Side-chain substitutions in a minibinder against a Helicobacter HP0268 protein

The target is an HP0268 domain-containing protein from Helicobacter, and the sequence used may represent one domain of it. Its site is a surface of β-strands and adjoining loops, where acidic residues lie among aromatic and aliphatic ones.

Target sequence: MELKLATMDIGQTPKKITLDGLYEQISSTNKDSIFYYFDRENSHKELQKAKTFLESKGKKVYIDEVHYGLDPKDFIYEFHIVSKID

Starting design, a helical minibinder of 82 residues: SKEEAEEAAFIFINNLVEALEKVPLSDELLKERVRQRIKAGPGIFYNLEVAREYLQELVKSGEKSKEVKSVAKIILEVLDEN

Predicted structure:
């Protein structure tokens, strides 16, 4: 399963990351809080699967919409990934 | 417009305040989150100069909550880093 990362420029092809690839990047980063940004075209079902996957690995995941303007369709997703102590 | 830029800035602040209510962050982590949000979402502030002026006035205001002003101050610090 792949997720589309948020792109900085209109017209760029979104970069993709697998769930396993995402977890490897998070694991290689020794930080208590990590932020990832995903394109608005990812489905809620896909995002929920990613959240469940990361939580099965001992993380806590909070999903927010980050709006860049007043149009409700102009947003990206933000994953706030918190490493649990256990 | 000026009003749109001001409203967009206030929406950005309120979203962060709500997020902090769920997961409190140190000032350093909040600054990093703001840096990443700005980098990830081009044009978050319709007009950067208007947004900066709005945030500067907001921080001085007696009308807004302590939480709103604290977040606004951190956003200003990030904008000034460049």
């Amino acid at each position: 399963m792949e997720l589309k990362l948020a792109t900085m420029d209109i017209g760029q092809t979104p970069k993709k990351i697998t769930l396993d690839g995402l977890y490897e990047q998070i694991s290689s980063t020794n930080k208590d809080s990590i932020f990832y940004y995903f394109d608005r075209e990812n489905s809620h079902k896909e995002l929920q699967k990613a959240k469940t996957f990361l939580e099965s690995k001992g993380k806590k995941v909070y999903i927010d919409e980050v709006h860049y303007g007043l149009d409700p369709k102009d947003f990206i997703y933000e994953f706030h990934i918190v490493s649990k102590i256990d | 417009s000026k009003e749109e830029a001001e409203e967009a800035a206030f929406i950005f602040i309120n979203n962060l305040v709500e997020a902090l209510e769920k997961v409190p962050l140190s000032d350093e982590l909040l600054k990093e989150r703001v840096r990443q949000r700005i980098k990830a979402g081009p044009g978050i502030f319709y007009n950067l100069e208007v947004a900066r002026e709005y945030l500067q006035e907001l921080v001085k205001s007696g009308e807004k909550s302590k939480e709103v002003k604290s977040v606004a101050k951190i956003i200003l610090e990030v904008l000034d880093e460049n």

The structures described here are computed, and every outcome rests on a prediction rather than a measured affinity.

In the starting model, the binder's first helix and the loop after its second helix meet the target loop from Tyr68 to Leu70. The second helix lies against the target's strands near Phe35, Tyr37 and Glu78. Each trial substitutes residues in the working design, the best binder so far, and is compared with it.

1. According to the prediction, the Ala8→Val + Val23→Tyr + Ile44→Val variant binds about as well as the working design. Val8, in the first helix, packs against target Gly69 and Leu70, where alanine only grazes Leu70. In the binder's loops, Tyr23 adds target Val82 to the existing contacts with Tyr62 and His80, while Val44 largely withdraws from target Tyr68. Binder Arg37 replaces Arg33 in a salt bridge to target Asp64. Gains and losses may cancel, and the starting design is retained.

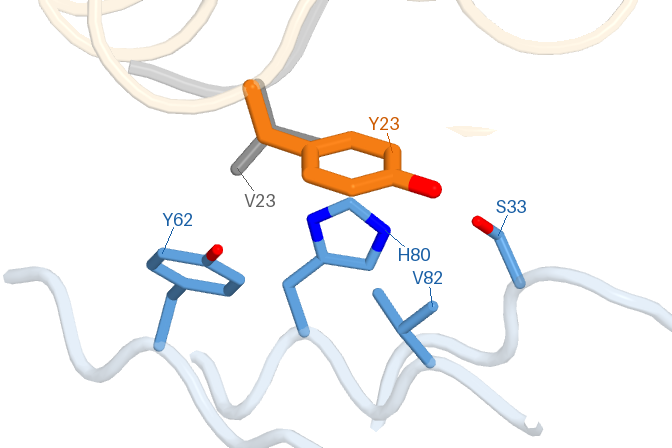
Val23→Tyr beside target Tyr62, His80 and Val82, with the old side chain gray, the new one orange and target residues blue. Each close-up shows one of several predicted models, with close polar atoms joined by dashes; some don't hold up in repeat predictions, and the text doesn't count them.

2. With Arg33→Val, predicted affinity falls sharply. The arginine extends from the second helix to pack against target Phe35 and Glu78 and form salt bridges with Asp64 and Glu78. The variant cannot be placed on the target with confidence. This isolated substitution shows that the position matters, probably because valine has neither the reach nor the charge to pair with the carboxylates. Arg33 stays.

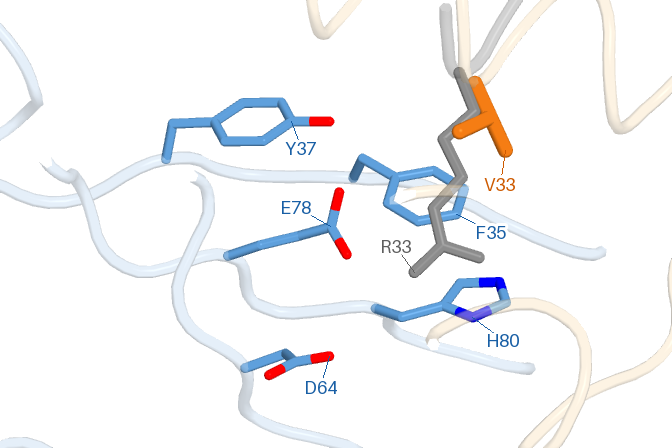
Arg33→Val with target Phe35, Asp64, Glu78 and His80.

3. For Glu7→Gln + Arg33→His + Gly41→Glu, modelled binding is far weaker than that of the working design. No reliable complex emerges, and the set is discarded. Beforehand, binder Glu7 touches target Leu70, and loop residue Gly41 lies close to target Tyr68 and Ile76. Histidine is shorter than arginine and mostly neutral, so loss of the salt bridges could suffice, although the other substitutions may contribute.

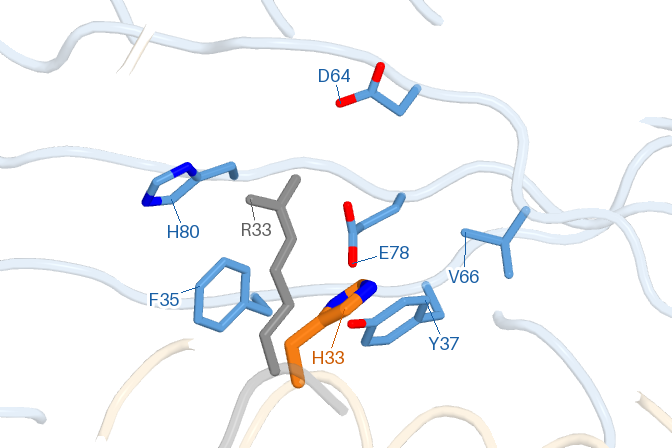
Arg33→His near target Phe35, Asp64 and Glu78.

4. Following Ala40→Phe, the complex is predicted to be about equally stable. In the second helix, alanine meets target Tyr37, whereas phenylalanine also reaches Ala6, Thr7, Met8 and Ile76. A backbone hydrogen bond appears between binder Ile44 and target Gly69. The contacts do not explain why this wider footprint brings no benefit, and alanine is kept.

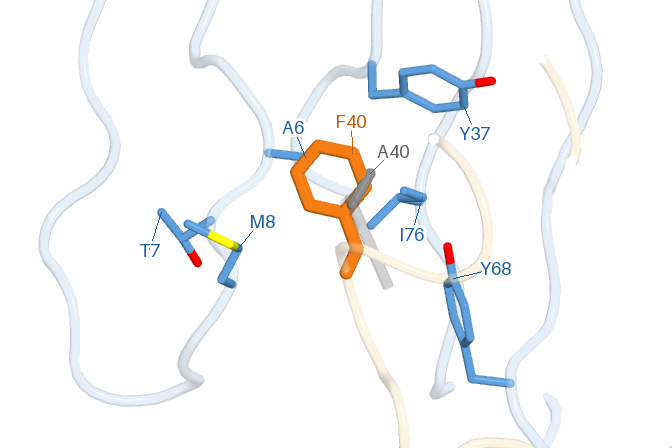
Ala40→Phe among target Ala6, Met8, Tyr37 and Ile76.

5. On this prediction, Glu4→Tyr + Glu7→Asp + Tyr46→Leu would make binding stronger. The binder's loop residue Tyr46 packs against target Gly69 and Leu70 and hydrogen-bonds to the Leu70 backbone, while Leu46 makes no lasting contact. Tyr4, in the first helix, now supplies a hydrogen bond to that backbone. Binder Tyr4 and Asp7 preserve the packing on Leu70, and binder Ile11 joins them. The first helix may thus enclose the leucine better, but no substitution can be credited alone. All three are carried forward.

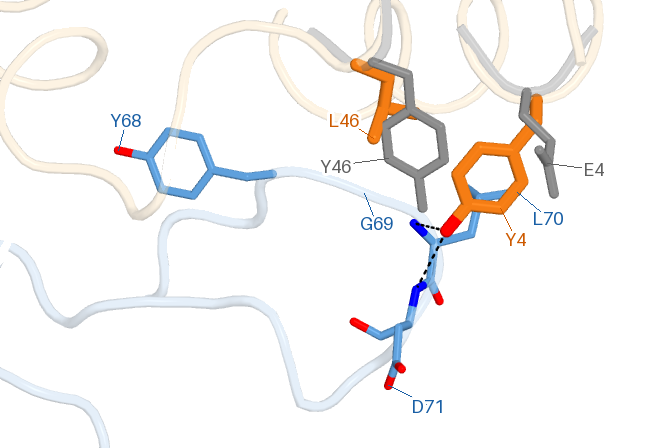
Glu4→Tyr + Tyr46→Leu around target Tyr68, Gly69, Leu70 and Asp71.

6. Put simply, Leu29→Phe + Arg33→Asn + Leu46→Ser is expected to make the binder hold far less tightly. In the working design, Leu29 of the second helix rests on target Ser33, and binder Leu46 has no regular partner. The variant has no dependable placement and is dropped. A short, neutral asparagine is unlikely to replace the ionic contacts of Arg33, though its effect is not isolated.

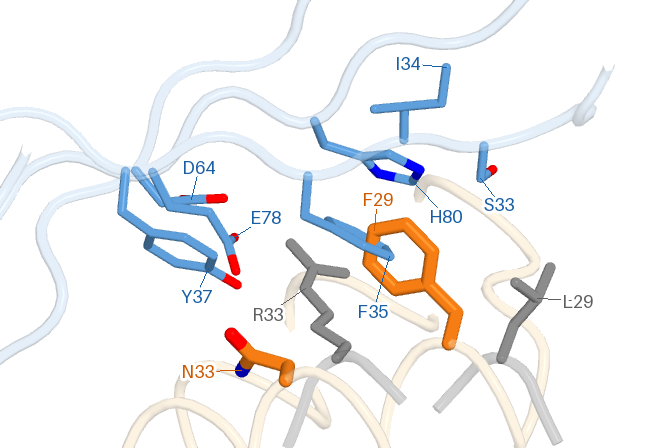
Leu29→Phe + Arg33→Asn with target Ser33, Phe35, Asp64 and Glu78.

7. According to the prediction, the Ala19→Ile + Leu29→Lys + Arg33→Val variant binds far worse than the working design. Ala19, in the first helix, only brushes target Asp64, and the new contacts are too uncertain to describe. Because Arg33→Val is already very damaging alone, this rejected variant says little about the other two substitutions.

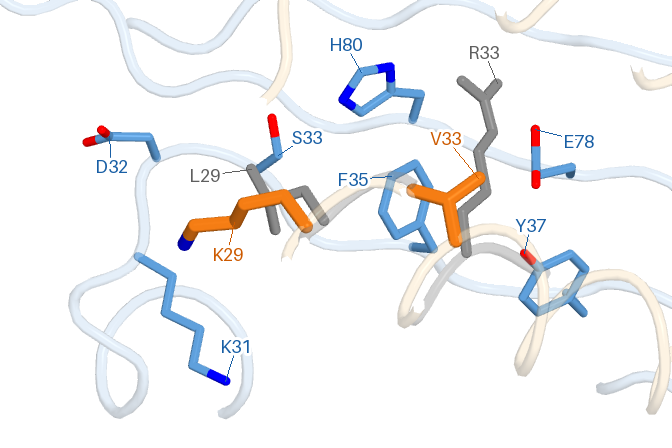
Leu29→Lys + Arg33→Val near target Asp32, Ser33, Phe35 and Glu78.

8. With Glu28→Lys + Ala40→Phe + Lys64→Val, computed affinity is roughly maintained. Binder positions 28, in the second helix, and 64, in a loop, make no persistent target contact before or after. Phe40 again extends beyond target Tyr37 to Ala6 and Met8, reinforcing the inference that extra packing from this position adds little. None of the substitutions is adopted.

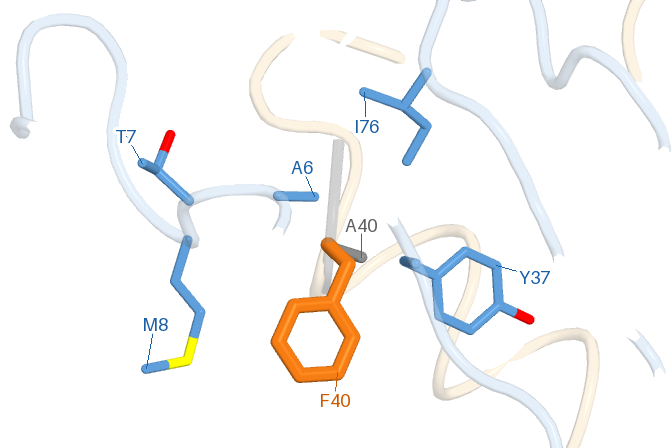
Ala40→Phe beside target Ala6, Met8 and Tyr37.

9. For Ile11→Tyr + Asn15→Gln + Ala19→Leu, predicted binding is much weaker than that of the working design. These positions share a face of the first helix, where Ile11 packs against target Leu70 and the other two lightly touch target Asp64, with Asn15 also near target Glu65. Every replacement is larger, so crowding is plausible, but there is no trustworthy model of the complex to confirm it. The set is rejected.

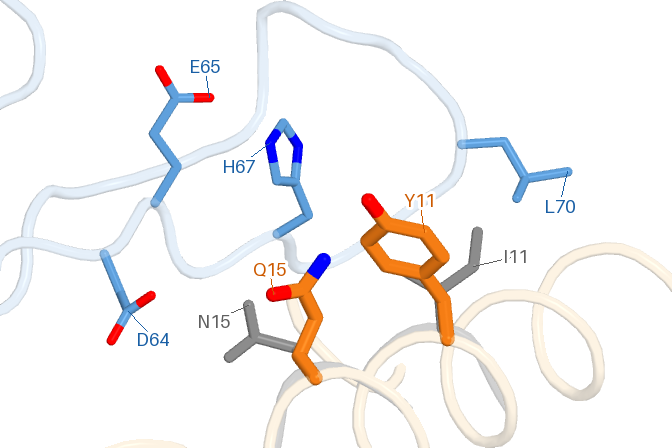
Ile11→Tyr + Asn15→Gln with target Asp64, Glu65, His67 and Leu70.

10. Following Arg33→Ala + Gly41→Phe + Leu58→Ile, the complex is predicted to be far less stable. Its geometry is unresolved, and the working design stands. Alanine removes the charged group that pairs with target Asp64 and Glu78, a likely cause of the loss. That would mask any effect at binder Gly41, which skims target Met8, Tyr68 and Ile76, or at Leu58, a third-helix residue without a stable target contact.

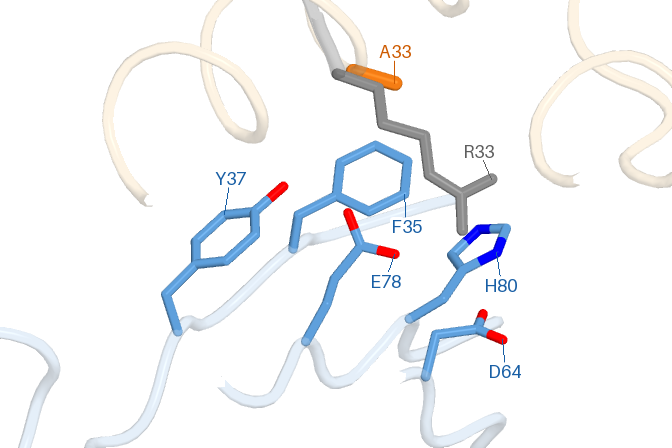
Arg33→Ala with target Phe35, Tyr37, Asp64 and Glu78.

11. On this prediction, Glu28→Lys + Gly41→Phe + Val71→Ala would strengthen binding. Where glycine offers no side chain, Phe41 packs among target Met8, Val66, Tyr68 and Ile76, a hydrophobic patch suited to an aromatic ring. Binder Ile11 and Asn15 gain contacts with target His67, including a hydrogen bond from Asn15 to its backbone. Meanwhile binder Tyr4 loses its hydrogen bond, and Val23 and Gln36 leave target His80 and Tyr37, respectively. Neither Lys28 nor the fourth helix's Ala71 engages the target steadily, so Phe41 is the likeliest contributor, though it is not tested alone. All three enter the working design.

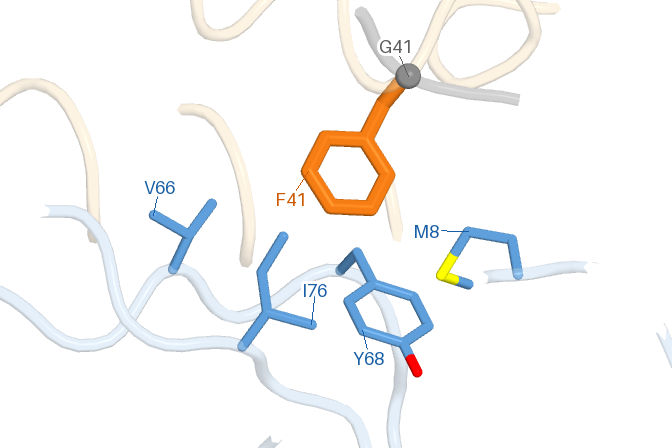
Gly41→Phe among target Met8, Val66, Tyr68 and Ile76.

12. In the model, Ile11→Glu + Phe41→Lys + Ile44→Arg makes the binder hold much less tightly. Lys41 and Arg44 both touch target Tyr68 and form salt bridges with Asp74, but the packing on target Met8, Val66 and Ile76 disappears. Glu11 meets target Gly69 instead of His67 and Leu70. The binder shifts, and its Asn15 loses a hydrogen bond to the backbone of target Glu65. The new ion pairs apparently cannot repay the lost hydrophobic burial, and the variant is set aside.

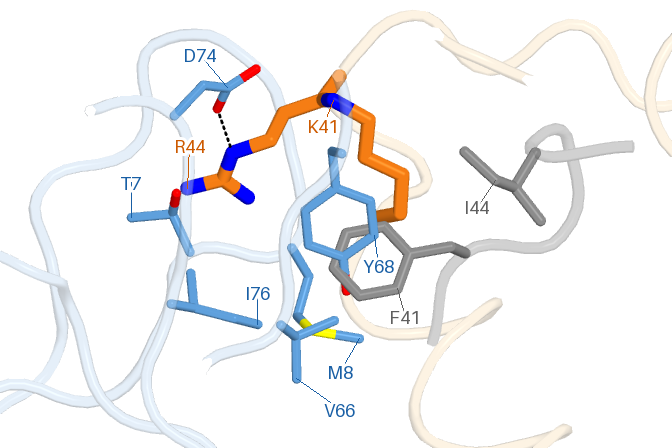
Phe41→Lys + Ile44→Arg near target Met8, Tyr68, Asp74 and Ile76.

13. According to the prediction, the Leu25→Lys + Gln36→Phe + Phe41→Leu variant binds far worse. In the working design, loop residue Leu25 lies against target Tyr62, and Gln36 of the second helix against target Phe35. The variant yields no credible arrangement and is not kept. A charge in place of Leu25, added bulk at position 36 or poorer filling of the hydrophobic patch by Leu41 could each be responsible.

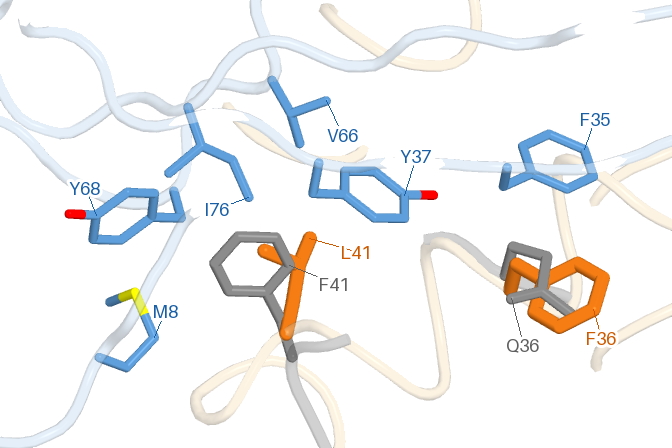
Gln36→Phe + Phe41→Leu with target Met8, Phe35, Tyr37 and Tyr68.

14. With Val23→Pro, predicted affinity drops steeply. Valine, in the loop after the first helix, packs against target Tyr62, whereas the proline variant cannot be positioned reliably. Tyrosine is tolerated here in the first trial, alongside other substitutions, so a strict need for valine's shape seems unlikely. Proline restricts the backbone and lacks an amide hydrogen, which may distort the connection between the helices. Valine remains.

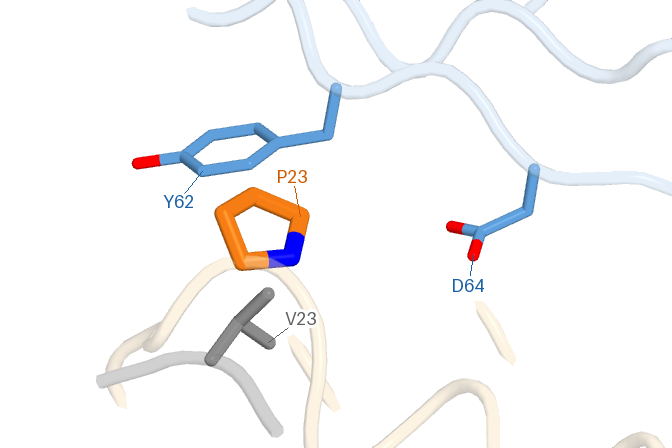
Val23→Pro beside target Tyr62 and Asp64.

15. For Tyr4→Ala + Arg33→Ile + Gln36→Ser, computed binding is far weaker than that of the working design. By this stage Arg33 packs against and hydrogen-bonds to target His80 besides forming its salt bridges, and isoleucine can reproduce none of the polar interactions. The other substitutions shorten side chains that rest on target Leu70 and Phe35. No convincing complex is available to separate these effects, and all three are discarded.

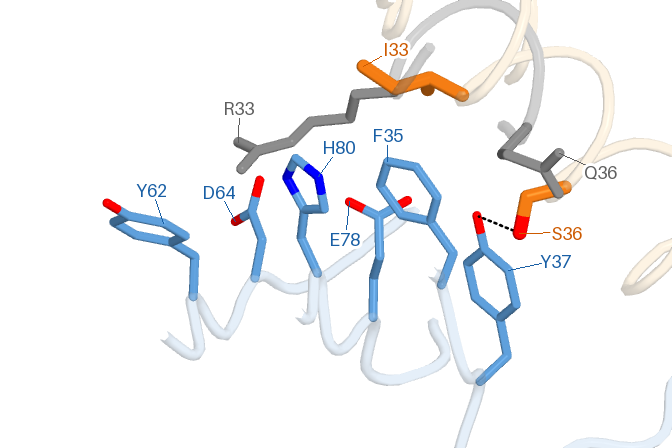
Arg33→Ile + Gln36→Ser with target Phe35, Asp64, Glu78 and His80.

16. Following Tyr4→Arg + Ala19→Gln + Arg33→Trp, the modelled complex is much less stable. The binder's placement is uncertain, so the consequences near target Leu70 and Asp64 cannot be inspected. Tryptophan is large but uncharged, which suggests that bulk cannot stand in for arginine, although the accompanying substitutions limit that inference. The working design is unchanged.

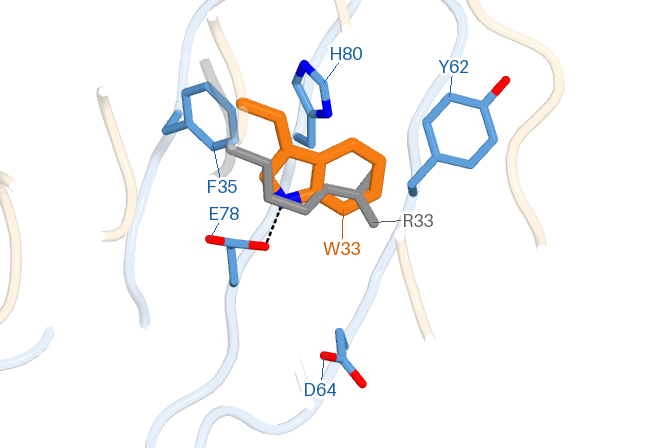
Arg33→Trp among target Phe35, Tyr62, Asp64, Glu78 and His80.

17. On this prediction, Ala19→Ser would make binding stronger. Alanine's marginal contact with target Asp64 becomes a hydrogen bond. Elsewhere, binder Asn15 gains packing on target Val66, and binder Lys28 forms a salt bridge with target Asp32. The improvement belongs to this single substitution, probably because a hydroxyl offers the carboxylate a donor with little added volume. Ser19 is carried forward.

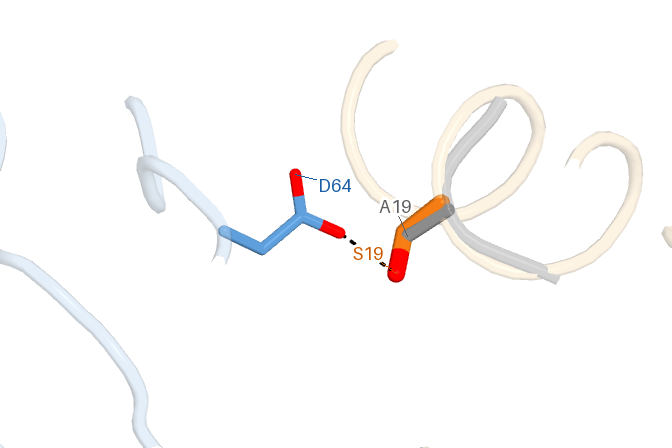
Ala19→Ser beside target Asp64.

18. Put simply, Arg33→Ser + Gln36→Val + Phe41→Trp is expected to loosen the binder's hold greatly. No well-defined complex results, and the variant is dropped. Serine presumably cannot sustain the arginine's network with target Asp64, Glu78 and His80. Valine may also disturb packing on target Phe35, and tryptophan may be too large for the patch that binder Phe41 occupies, but neither possibility is tested separately.

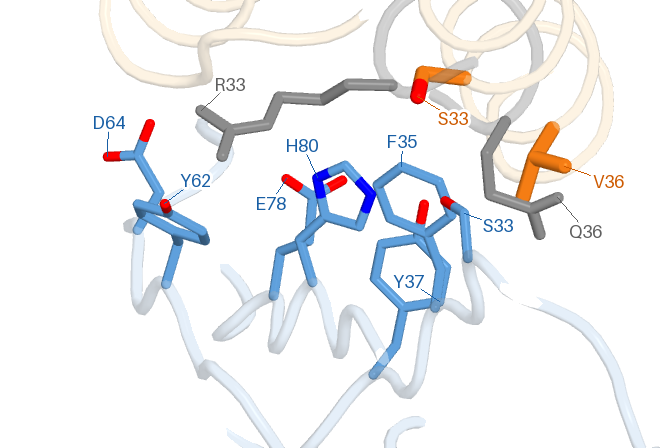
Arg33→Ser + Gln36→Val near target Phe35, Asp64, Glu78 and His80.

19. According to the prediction, the Glu32→Trp variant binds far worse than the working design. Both side chains pack against target Phe35 from the second helix, and the losses occur elsewhere. Binder Asn15 and Val23 part from target Val66 and Tyr62, respectively, and binder Lys28 loses its salt bridge with target Asp32. The bulky indole may alter how the binder sits, although the local contact does not explain the result. Glu32 is retained.

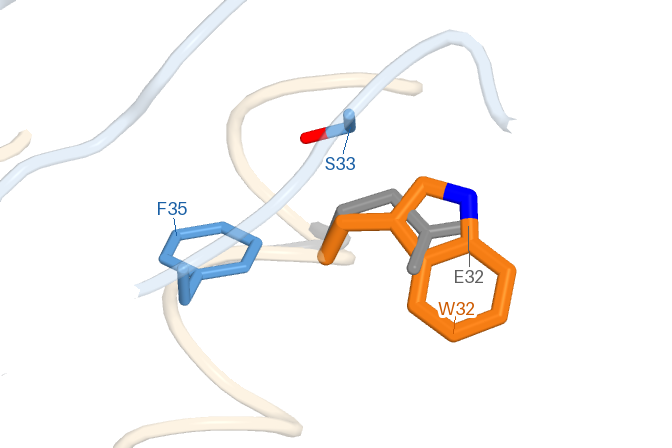
Glu32→Trp with target Ser33 and Phe35.

The best design overall is that of trial 17, which is predicted to bind far better than the starting design and has a confidently modelled interface. It carries Glu4→Tyr + Glu7→Asp + Ala19→Ser + Glu28→Lys + Gly41→Phe + Tyr46→Leu + Val71→Ala.

Final sequence: SKEYAEDAAFIFINNLVESLEKVPLSDKLLKERVRQRIKAFPGIFLNLEVAREYLQELVKSGEKSKEVKSAAKIILEVLDEN

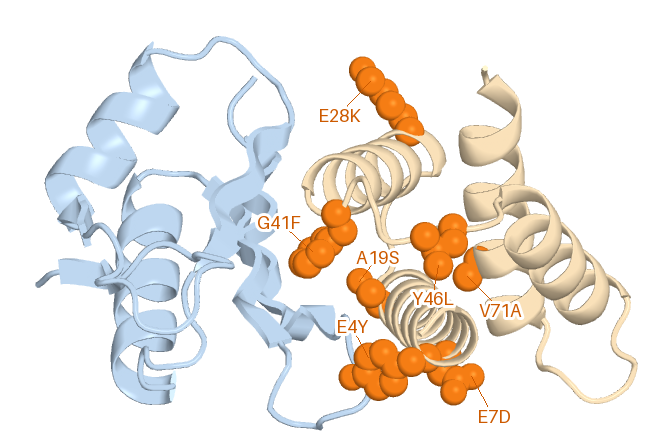
The whole final complex, with the target pale blue, the binder pale orange and side chains that differ from the start as orange spheres.

The predictions favor a binder that meets target Asp64 and Glu78 with long, positively charged side chains and hydrogen-bond donors. Binder Arg33 is central, since every variant lacking it fares far worse, although only valine is tested alone. Binder Arg37 pairs with the same acids, while binder Lys22 and a small donor, Ser19, engage Asp64. Binder Lys28 adds a salt bridge to target Asp32.

Around this polar center, the predictions favor hydrophobic packing: phenylalanine at binder position 41 against target Met8, Val66, Tyr68 and Ile76, binder Ile11 and Phe12 against target Leu70 and Val66, respectively, and binder Val23 and Leu25 against target Tyr62. Binder Asn15 complements these by hydrogen-bonding to the backbone of the target's strand.

The predictions disfavor proline at binder position 23 and tryptophan at 32. On the less direct evidence of combined substitutions, they also disfavor enlarging positions 11, 15 and 19 together, or exchanging the hydrophobic residues at 11, 41 and 44 for charged ones. Additional contact does not by itself improve predicted binding, as phenylalanine at position 40 illustrates.